Side-chain swaps in a minibinder against ElaA

A loop glycine is the most distinctive residue of this site on ElaA, a protein from Gammaproteobacteria. Having no side chain, it lets a strand of the 71-residue starting binder approach closely enough for a backbone-to-backbone hydrogen bond. All structures and binding outcomes here are computed predictions, with no affinity measurements behind them.

Target sequence: MANWQLLSFDQLSNIQLYQMLKLRVDVFVVEQDCPYPELDDKDHLDGVYHLLGYEGEELVACARLIARGISYPETTSIGRVVTKESARGHGLGHELMEQAVTHLEMQWGKVAIKISAQQHLSDYYNRHGFVQCTEMYLEDGIPHIGMIREPK

Starting binder: DLFLSARMREILDDILRIARRHRPDRLHYFVDQRDLPLSRAERRAFRRAARRFLRRNGFAGVVFKLHFFYI

Structure prediction before any mutation:
Amino acid sequence: MANWQLLSFDQLSNIQLYQMLKLRVDVFVVEQDCPYPELDDKDHLDGVYHLLGYEGEELVACARLIARGISYPETTSIGRVVTKESARGHGLGHELMEQAVTHLEMQWGKVAIKISAQQHLSDYYNRHGFVQCTEMYLEDGIPHIGMIREPK
Amino acid sequence: DLFLSARMREILDDILRIARRHRPDRLHYFVDQRDLPLSRAERRAFRRAARRFLRRNGFAGVVFKLHFFYI
């Protein structure tokens, strides 16, 4: 099991910020071979928090929790959901989403969560209560779907 | 030569449907390796077949990438 921290931009140490961005770039840009601007000017906004998962000293997972009104006017959001390739195959991805939802609800209560998910990951998000709410659309040539999770 | 299974044909049809509907300059398509277990050589051949299929159907200008993944 990983050790989890939820940190705002200002609470990240310089090395934590670097490791988090490296992990996101390594997975989304390098592994997926899909060049796009990974930094979208949201990481430092008030109401944006970074969930970091560690195995020992190694950052192996992250997600970004976004307050209502930033990505969607009426809902919170979760994005930048990524696990390190070397740490996959042990249920870490499901642990990450469980922790993301738990930390989000600790932060903002029982509220809806909306995401723009890569379509091929729809089954993964379905296991965590997300349901497709838009038709497929292309973002940077990658199929995406809007998904929403209502609070339990 | 790669023999196209029913599943592979379904994938090609889906790729073409997306290309026709969205008319993209760039298209990524993701295949779960558990749904279509292919060797490395078969994956390379299927990538080539998919690009050829798009060209033959009028989408030579699309930058197309076929990815294989599993969760």
């Amino acid at each position: 099991m990983a050790n989890w921290q939820l940190l705002s931009f200002d609470q990240l140490s310089n090395i934590q910020l670097y490791q988090m961005l490296k992990l996101r770039v390594d997975v989304f840009v390098v592994e997926q071979d899909c060049p796009y601007p990974e930094l979208d000017d949201k990481d430092h906004l008030d109401g944006v928090y970074h969930l970091l998962g560690y195995e020992g000293e190694e950052l192996v997972a992250c997600a970004r929790l976004i307050a209502r009104g930033i990505s969607y006017p009426e809902t919170t959001s979760i994005g930048r959901v990524v696990t390190k390739e070397s740490a996959r195959g042990h249920g870490l991805g499901h642990e990450l989403m469980e922790q993301a939802v738990t930390h989000l609800e600790m932060q903002w209560g029982k509220v809806a969560i909306k995401i723009s998910a890569q379509q091929h990951l729809s089954d993964y998000y379905n296991r965590h209560g997300f349901v497709q709410c838009t038709e497929m659309y292309l973002e940077d040539g990658i199929p995406h779907i809007g998904m929403i999770r209502e609070p339990k | 030569d790669l023999f196209l299974s029913a599943r592979m044909r379904e994938i090609l049809d889906d790729i073409l449907r997306i290309a026709r509907r969205h008319r993209p300059d760039r298209l990524h398509y993701f295949v779960d390796q558990r749904d279509l277990p292919l060797s490395r050589a078969e994956r390379r051949a299927f990538r080539r077949a998919a690009r050829r299929f798009l060209r033959r159907n009028g989408f030579a200008g699309v930058v197309f990438k076929l990815h294989f993944f599993y969760i």

The glycine is the target's Gly141. Nearby, the binder's first helix rests on the target's Met136 and Leu138, while its two strands reach toward the target's Asp33, His120 and Ile142. Each variant is made from, and compared with, the best design so far, called the template. All swaps are in the binder.

L27M changes a first-strand leucine that packs against the target's Leu138. The swap is predicted to weaken binding. Methionine gives up that contact and only grazes the target's Gly141, suggesting that a flexible, unbranched chain fits here less well. Leucine stays.

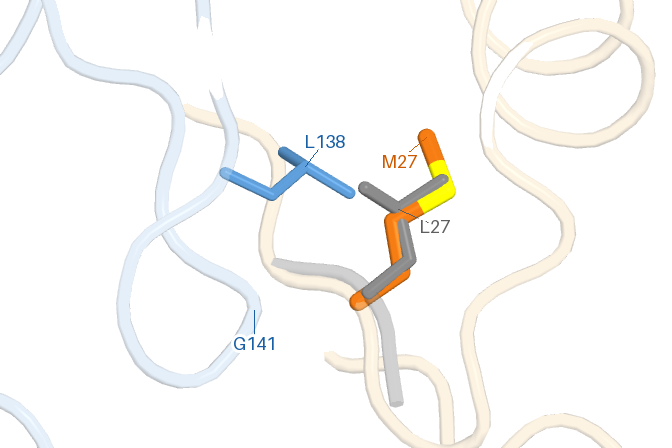
L27M near the target's Leu138 and Gly141, with the old side chain gray, the new one orange and target residues blue. Dashes in these pictures mark polar contacts in a single prediction; the discussion ignores those that don't recur across predictions.

F30L replaces a ring on the same strand that lies against the target's His120 and Ile142. Predicted binding is essentially unchanged, and the template stands. Leucine keeps both contacts and adds the target's Gln32, amid small gains and losses elsewhere. An aliphatic group apparently serves about as well as an aromatic one.

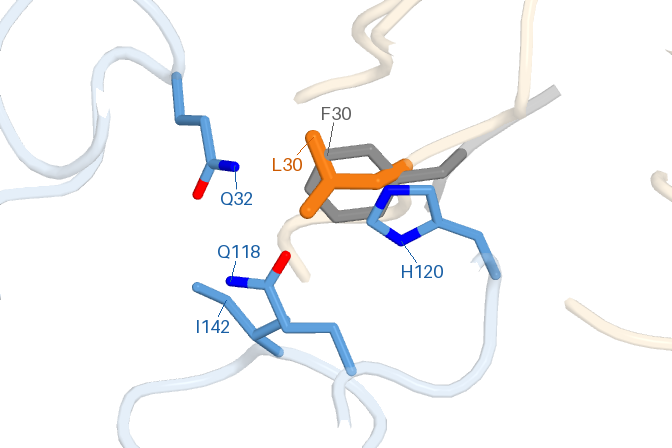
F30L with the target's Gln32, Gln118, His120 and Ile142.

In the first helix, H22F alters a histidine resting on the target's Met136 and Leu138. Predicted binding is improved, and this variant becomes the template. Phenylalanine holds both partners and also reaches the target's Tyr137. A larger, nonpolar ring probably covers this hydrophobic patch better, without burying polar nitrogens.

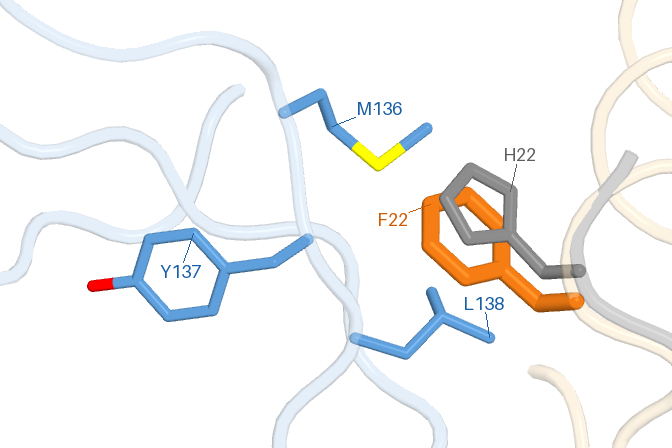
H22F with the target's Met136, Tyr137 and Leu138.

R26H and H67N change one residue on each strand. The arginine only brushes the target's Pro35, Asp140 and Gly141, and the histidine its Gln32. The variant is more likely to bind, by the model, and both swaps are carried forward. The binder's His26 hydrogen-bonds to the target's Tyr36 and Asp140 backbone, and packs on Asp140 and Gly141. The binder's Asn67 and His28 both bond to the backbone of the target's Gln32, while its Leu27 and Phe69 leave the target's Leu138 and His120, respectively. Compact polar groups seem to suit these loops, although neither swap can be credited alone.

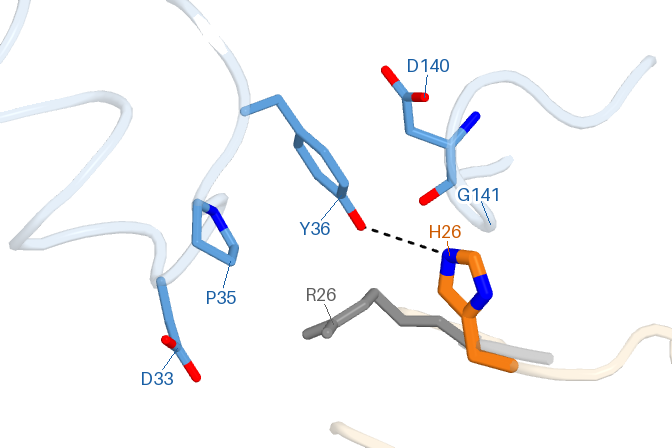
R26H with the target's Asp33, Pro35, Tyr36, Asp140 and Gly141.

R17L, F30E and F69I come together. The binder's helical Arg17 skims the target's Met136, and its Phe30 packs on the target's Gln32, His120 and Ile142. Its Phe69, on the second strand, now sits against the target's Val27, Glu31, Gln32 and Arg88. Predicted binding is sharply reduced, so the template is kept. Leucine finds no steady partner, glutamate bonds to the target's Gln118, and isoleucine reaches only the target's Gln32 and His120. The binder's His26 also loses both hydrogen bonds. A charge beside the target's Ile142 and the loss of the ring at position 69 are both plausible costs.

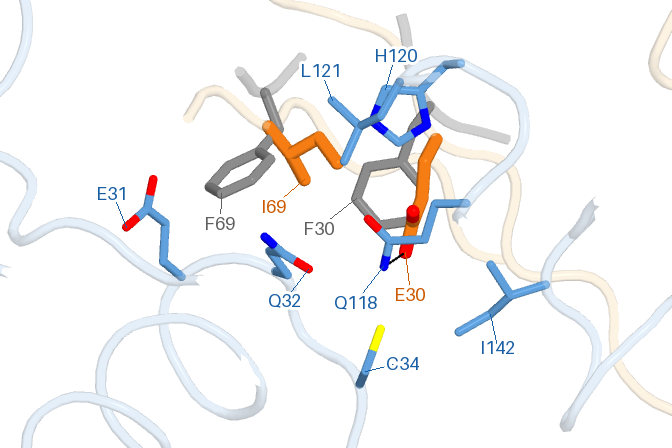
F30E and F69I amid target residues including Glu31, Gln32, Gln118, His120 and Ile142.

The next variant combines R17K, P24L and L27F. The arginine lightly touches the target's Met136, the loop proline packs on its Leu138, and the leucine now rests on its Pro143. The set is predicted to weaken binding greatly and is dropped. The model cannot place this binder with confidence, so there are no contacts to explain the result.

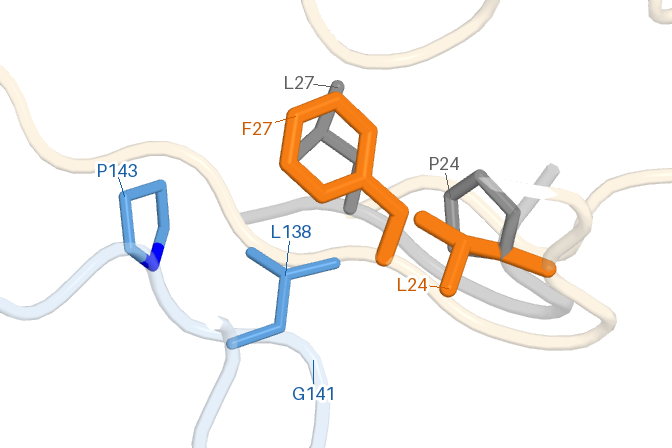
L27F and P24L with the target's Leu138, Gly141 and Pro143.

F22N and D32N replace the ring covering the target's Met136, Tyr137 and Leu138, and a loop aspartate at the edge of its His120. By the model, this variant is much less likely to bind, and it is set aside. The binder's Asn22 retains only the target's Leu138, its Asn32 has no steady contact, and its His26 loses the bond to the target's Tyr36. A small polar amide probably leaves the hydrophobic patch poorly covered.

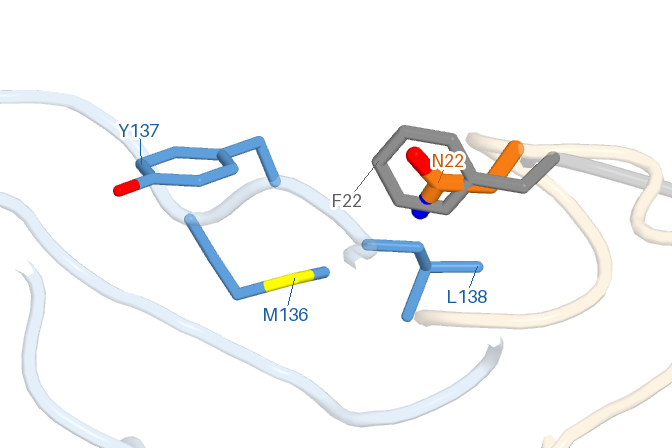
F22N with the target's Met136, Tyr137 and Leu138.

R40A shortens a second-helix arginine with no lasting target contact. Predicted binding stays about the same, and the template is retained. Alanine makes no steady contact either, as fits a position outside the interface.

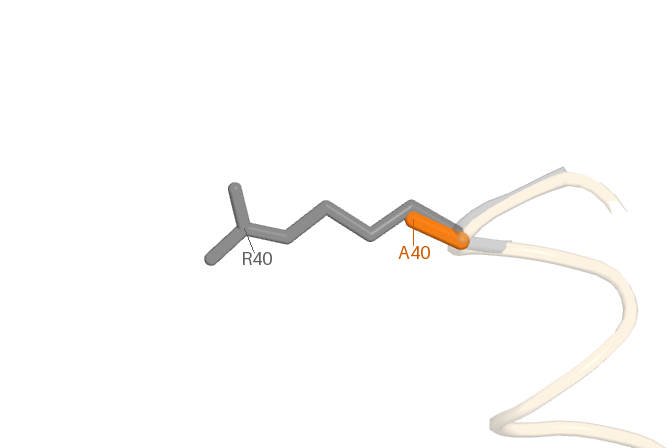
R40A, with no target residue close enough to be drawn.

F22V and L27Y alter the residues lying on the target's Met136 to Leu138 and on its Pro143, respectively. Predicted binding falls steeply, and neither swap is kept. The binder shifts position. Tyrosine packs on the target's Leu138 and Pro143, but valine scarcely reaches Leu138. The binder's Ile18 leaves the target's Met136 and Leu138, and its Arg21 loses a salt bridge to the target's Glu135. Valine may be too short to hold the helix down, or tyrosine may pry it away.

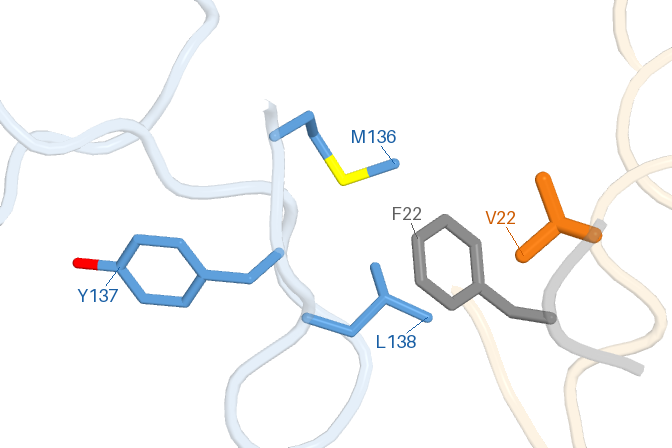
F22V with the target's Met136, Tyr137 and Leu138.

I18M and F69I change a helical isoleucine on the target's Met136 and Leu138, and the ring against its Val27, Glu31, Gln32 and Arg88. Together they are predicted to weaken binding markedly, leaving the template as it was. Methionine trades the target's Leu138 for Pro143, and the binder's His26 lets go of the target's Tyr36. The new isoleucine again meets only the target's Gln32 and His120, suggesting that it cannot span the surface the ring covers.

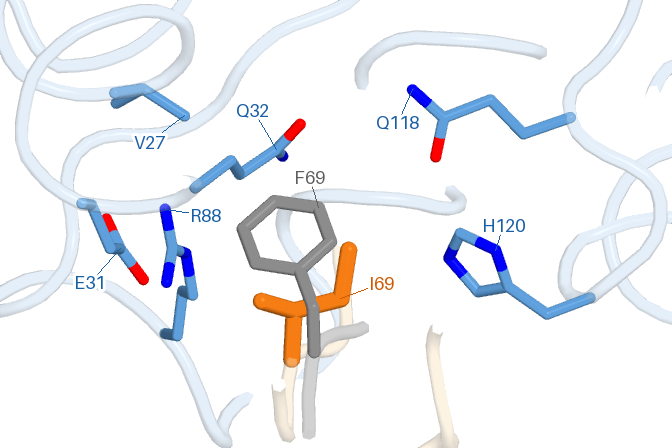
F69I amid target residues including Val27, Glu31, Gln32, Arg88 and His120.

K65H replaces a second-strand lysine that packs on the target's Asp33, forms a salt bridge with it and hydrogen-bonds to its backbone. Predicted binding is greatly reduced, so lysine stays. Histidine manages only a hydrogen bond to that aspartate, and the binder's His26 loses its bonds to the target's Tyr36 and Asp140. Shorter and mostly neutral, histidine presumably lacks the reach and charge that secure this loop.

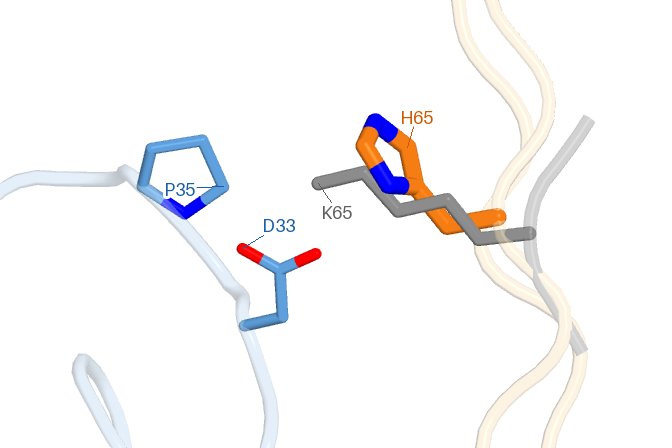
K65H with the target's Asp33 and Pro35.

F22H, A49R and N67H restore two starting residues and change a second-helix alanine with no steady target contact. The phenylalanine covers the target's Met136 to Leu138, and the asparagine bonds to its Gln32 backbone. The model finds this variant far less likely to bind, and it is discarded. The binder's His22 misses the target's Tyr137, its His67 packs on the target's Gln32 without the bond, and its Arg49 finds no partner. Its His26, though retained, loses both hydrogen bonds, which suggests that they depend on the surrounding fit.

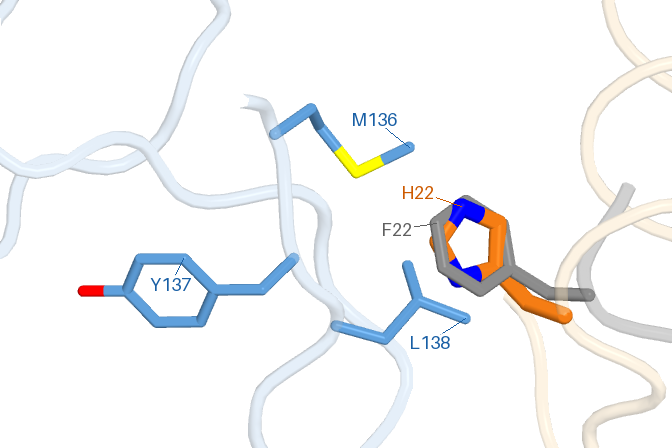
F22H with the target's Met136, Tyr137 and Leu138.

L27F, on its own, enlarges the leucine that rests on the target's Pro143. It is predicted to weaken binding substantially and is not adopted. The ring still packs on that proline, but the binder's Ile18 loses the target's Leu138 and its His26 loses the target's Asp140. The extra bulk seems to unseat neighboring contacts.

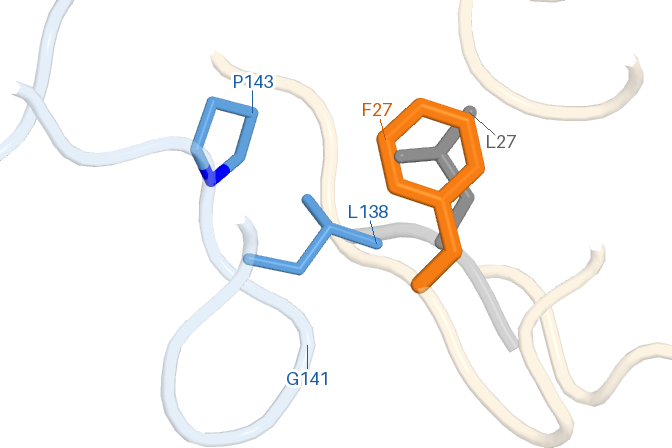
L27F with the target's Leu138, Gly141 and Pro143.

D14S and L27Y change a first-helix aspartate that grazes the target's Gln119, and the same leucine on its Pro143. A large drop in predicted binding leaves the template in place. No reliable binding arrangement emerges, so contacts offer no explanation, though the result is consistent with the other rings tried at position 27.

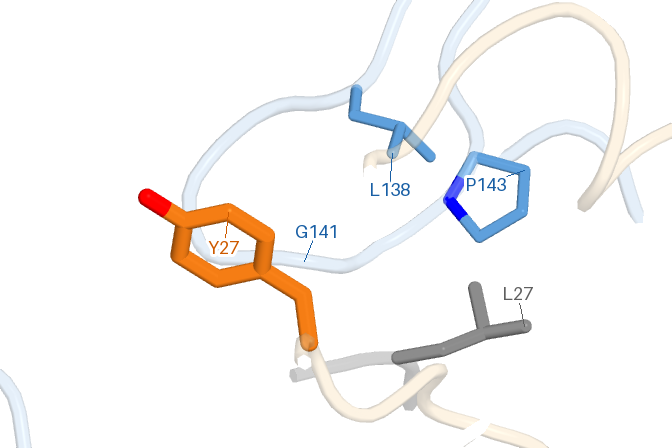
L27Y, laid onto the template's pose, with the target's Leu138, Gly141 and Pro143.

H28D and F69L involve both strands. The histidine pairs its backbone with the target's Gly141, bonds to its Gln32 backbone and packs on its Asp33 and Ile142. The phenylalanine lies against the target's Val27, Glu31, Gln32 and Arg88. Predicted binding is strongly reduced, and both swaps are dropped. Aspartate keeps only the target's Gly141 and Ile142, and leucine only its Gln32. A negative charge near the target's Asp33 and Asp140 may be repelled, compounding the lost packing.

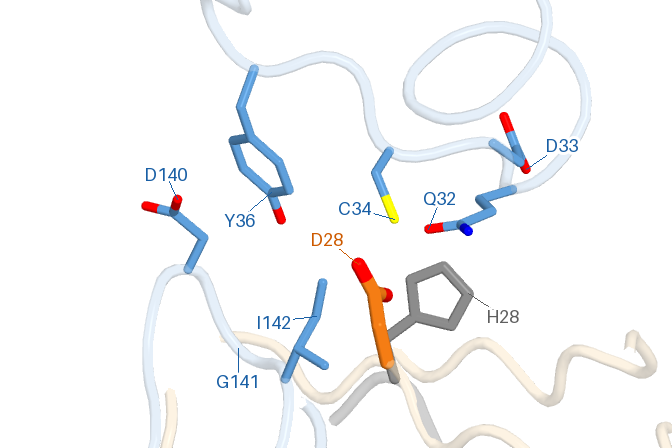
H28D amid target residues including Gln32, Asp33, Asp140, Gly141 and Ile142.

V31I, D32N and Q33P lie where the first strand runs into a loop. The valine and aspartate just touch the target's His120, and the glutamine has no steady partner. The trio is predicted to strengthen binding and joins the template. The new side chains engage the target no more than the old ones did. Elsewhere, the binder's Phe69 gains a backbone hydrogen bond to the target's His120, and its Tyr70 leaves the target's Arg88. Proline might stiffen the loop, but the contacts say little about which swap matters.

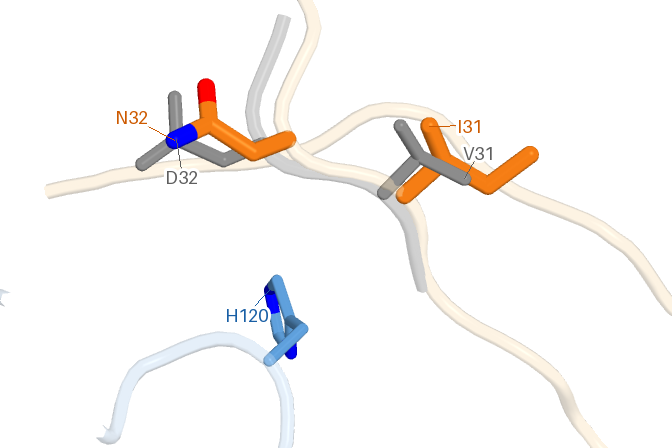
V31I and D32N with the target's His120.

R21T, H28F and Y70M span the binder. The arginine by now only brushes the target's Glu135 and Met136, while the histidine bridges the target's Gln32 and Gly141 loops. The tyrosine, near the chain's end, packs on the target's Leu121 and Tyr124 and bonds to the Tyr124 backbone. This variant is less likely to bind, by the model, and the template holds. Threonine has no steady contact, and methionine merely skims the target's Arg88 and Leu121. Phenylalanine keeps the backbone pairing and reaches the target's Cys34 and Pro35, but cannot bond to its Gln32. The binder's Asn67 regains a bond to that glutamine's backbone, while its His26 loses both of its own. The added packing apparently does not repay the lost contacts.

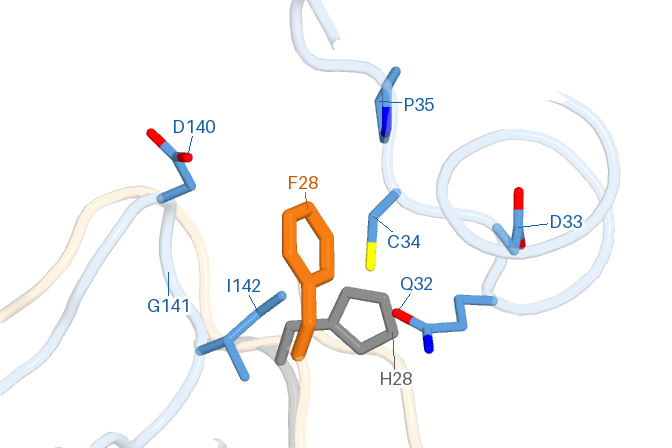
H28F amid target residues including Gln32, Cys34, Pro35, Gly141 and Ile142.

The best design overall carries H22F, R26H, V31I, D32N, Q33P and H67N. Its interface is modelled with confidence, and its predicted binding is far better than that of the starting binder.

Final binder: DLFLSARMREILDDILRIARRFRPDHLHYFINPRDLPLSRAERRAFRRAARRFLRRNGFAGVVFKLNFFYI

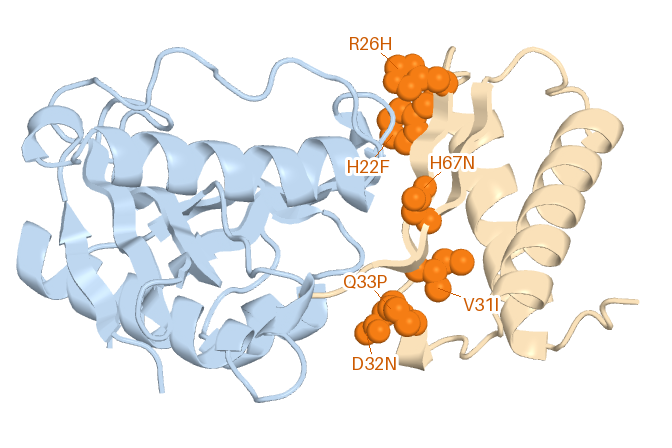
The final complex, with the target pale blue, the binder pale orange and side chains that differ from the start as orange spheres.

Against this target, the predictions favor nonpolar cover for the target's Met136, Tyr137 and Leu138, supplied by the binder's Phe22 with Ile18 and Pro24. They favor a strand paired with the target's Gly141, bearing histidines at binder positions 26 and 28 that hydrogen-bond to the neighboring target loops. Binder position 65 calls for a long, positive side chain facing the target's Asp33, and position 30 accepts phenylalanine or leucine against the target's His120 and Ile142. Rings at binder positions 69 and 70 appear to suit the surface from the target's Val27 to its Tyr124, although neither was swapped alone. The clearest things to avoid are methionine or an aromatic ring in place of the binder's Leu27, and histidine in place of its Lys65. Combined swaps also argue, less firmly, against small side chains at binder positions 22 and 69 and acidic ones at 28 and 30.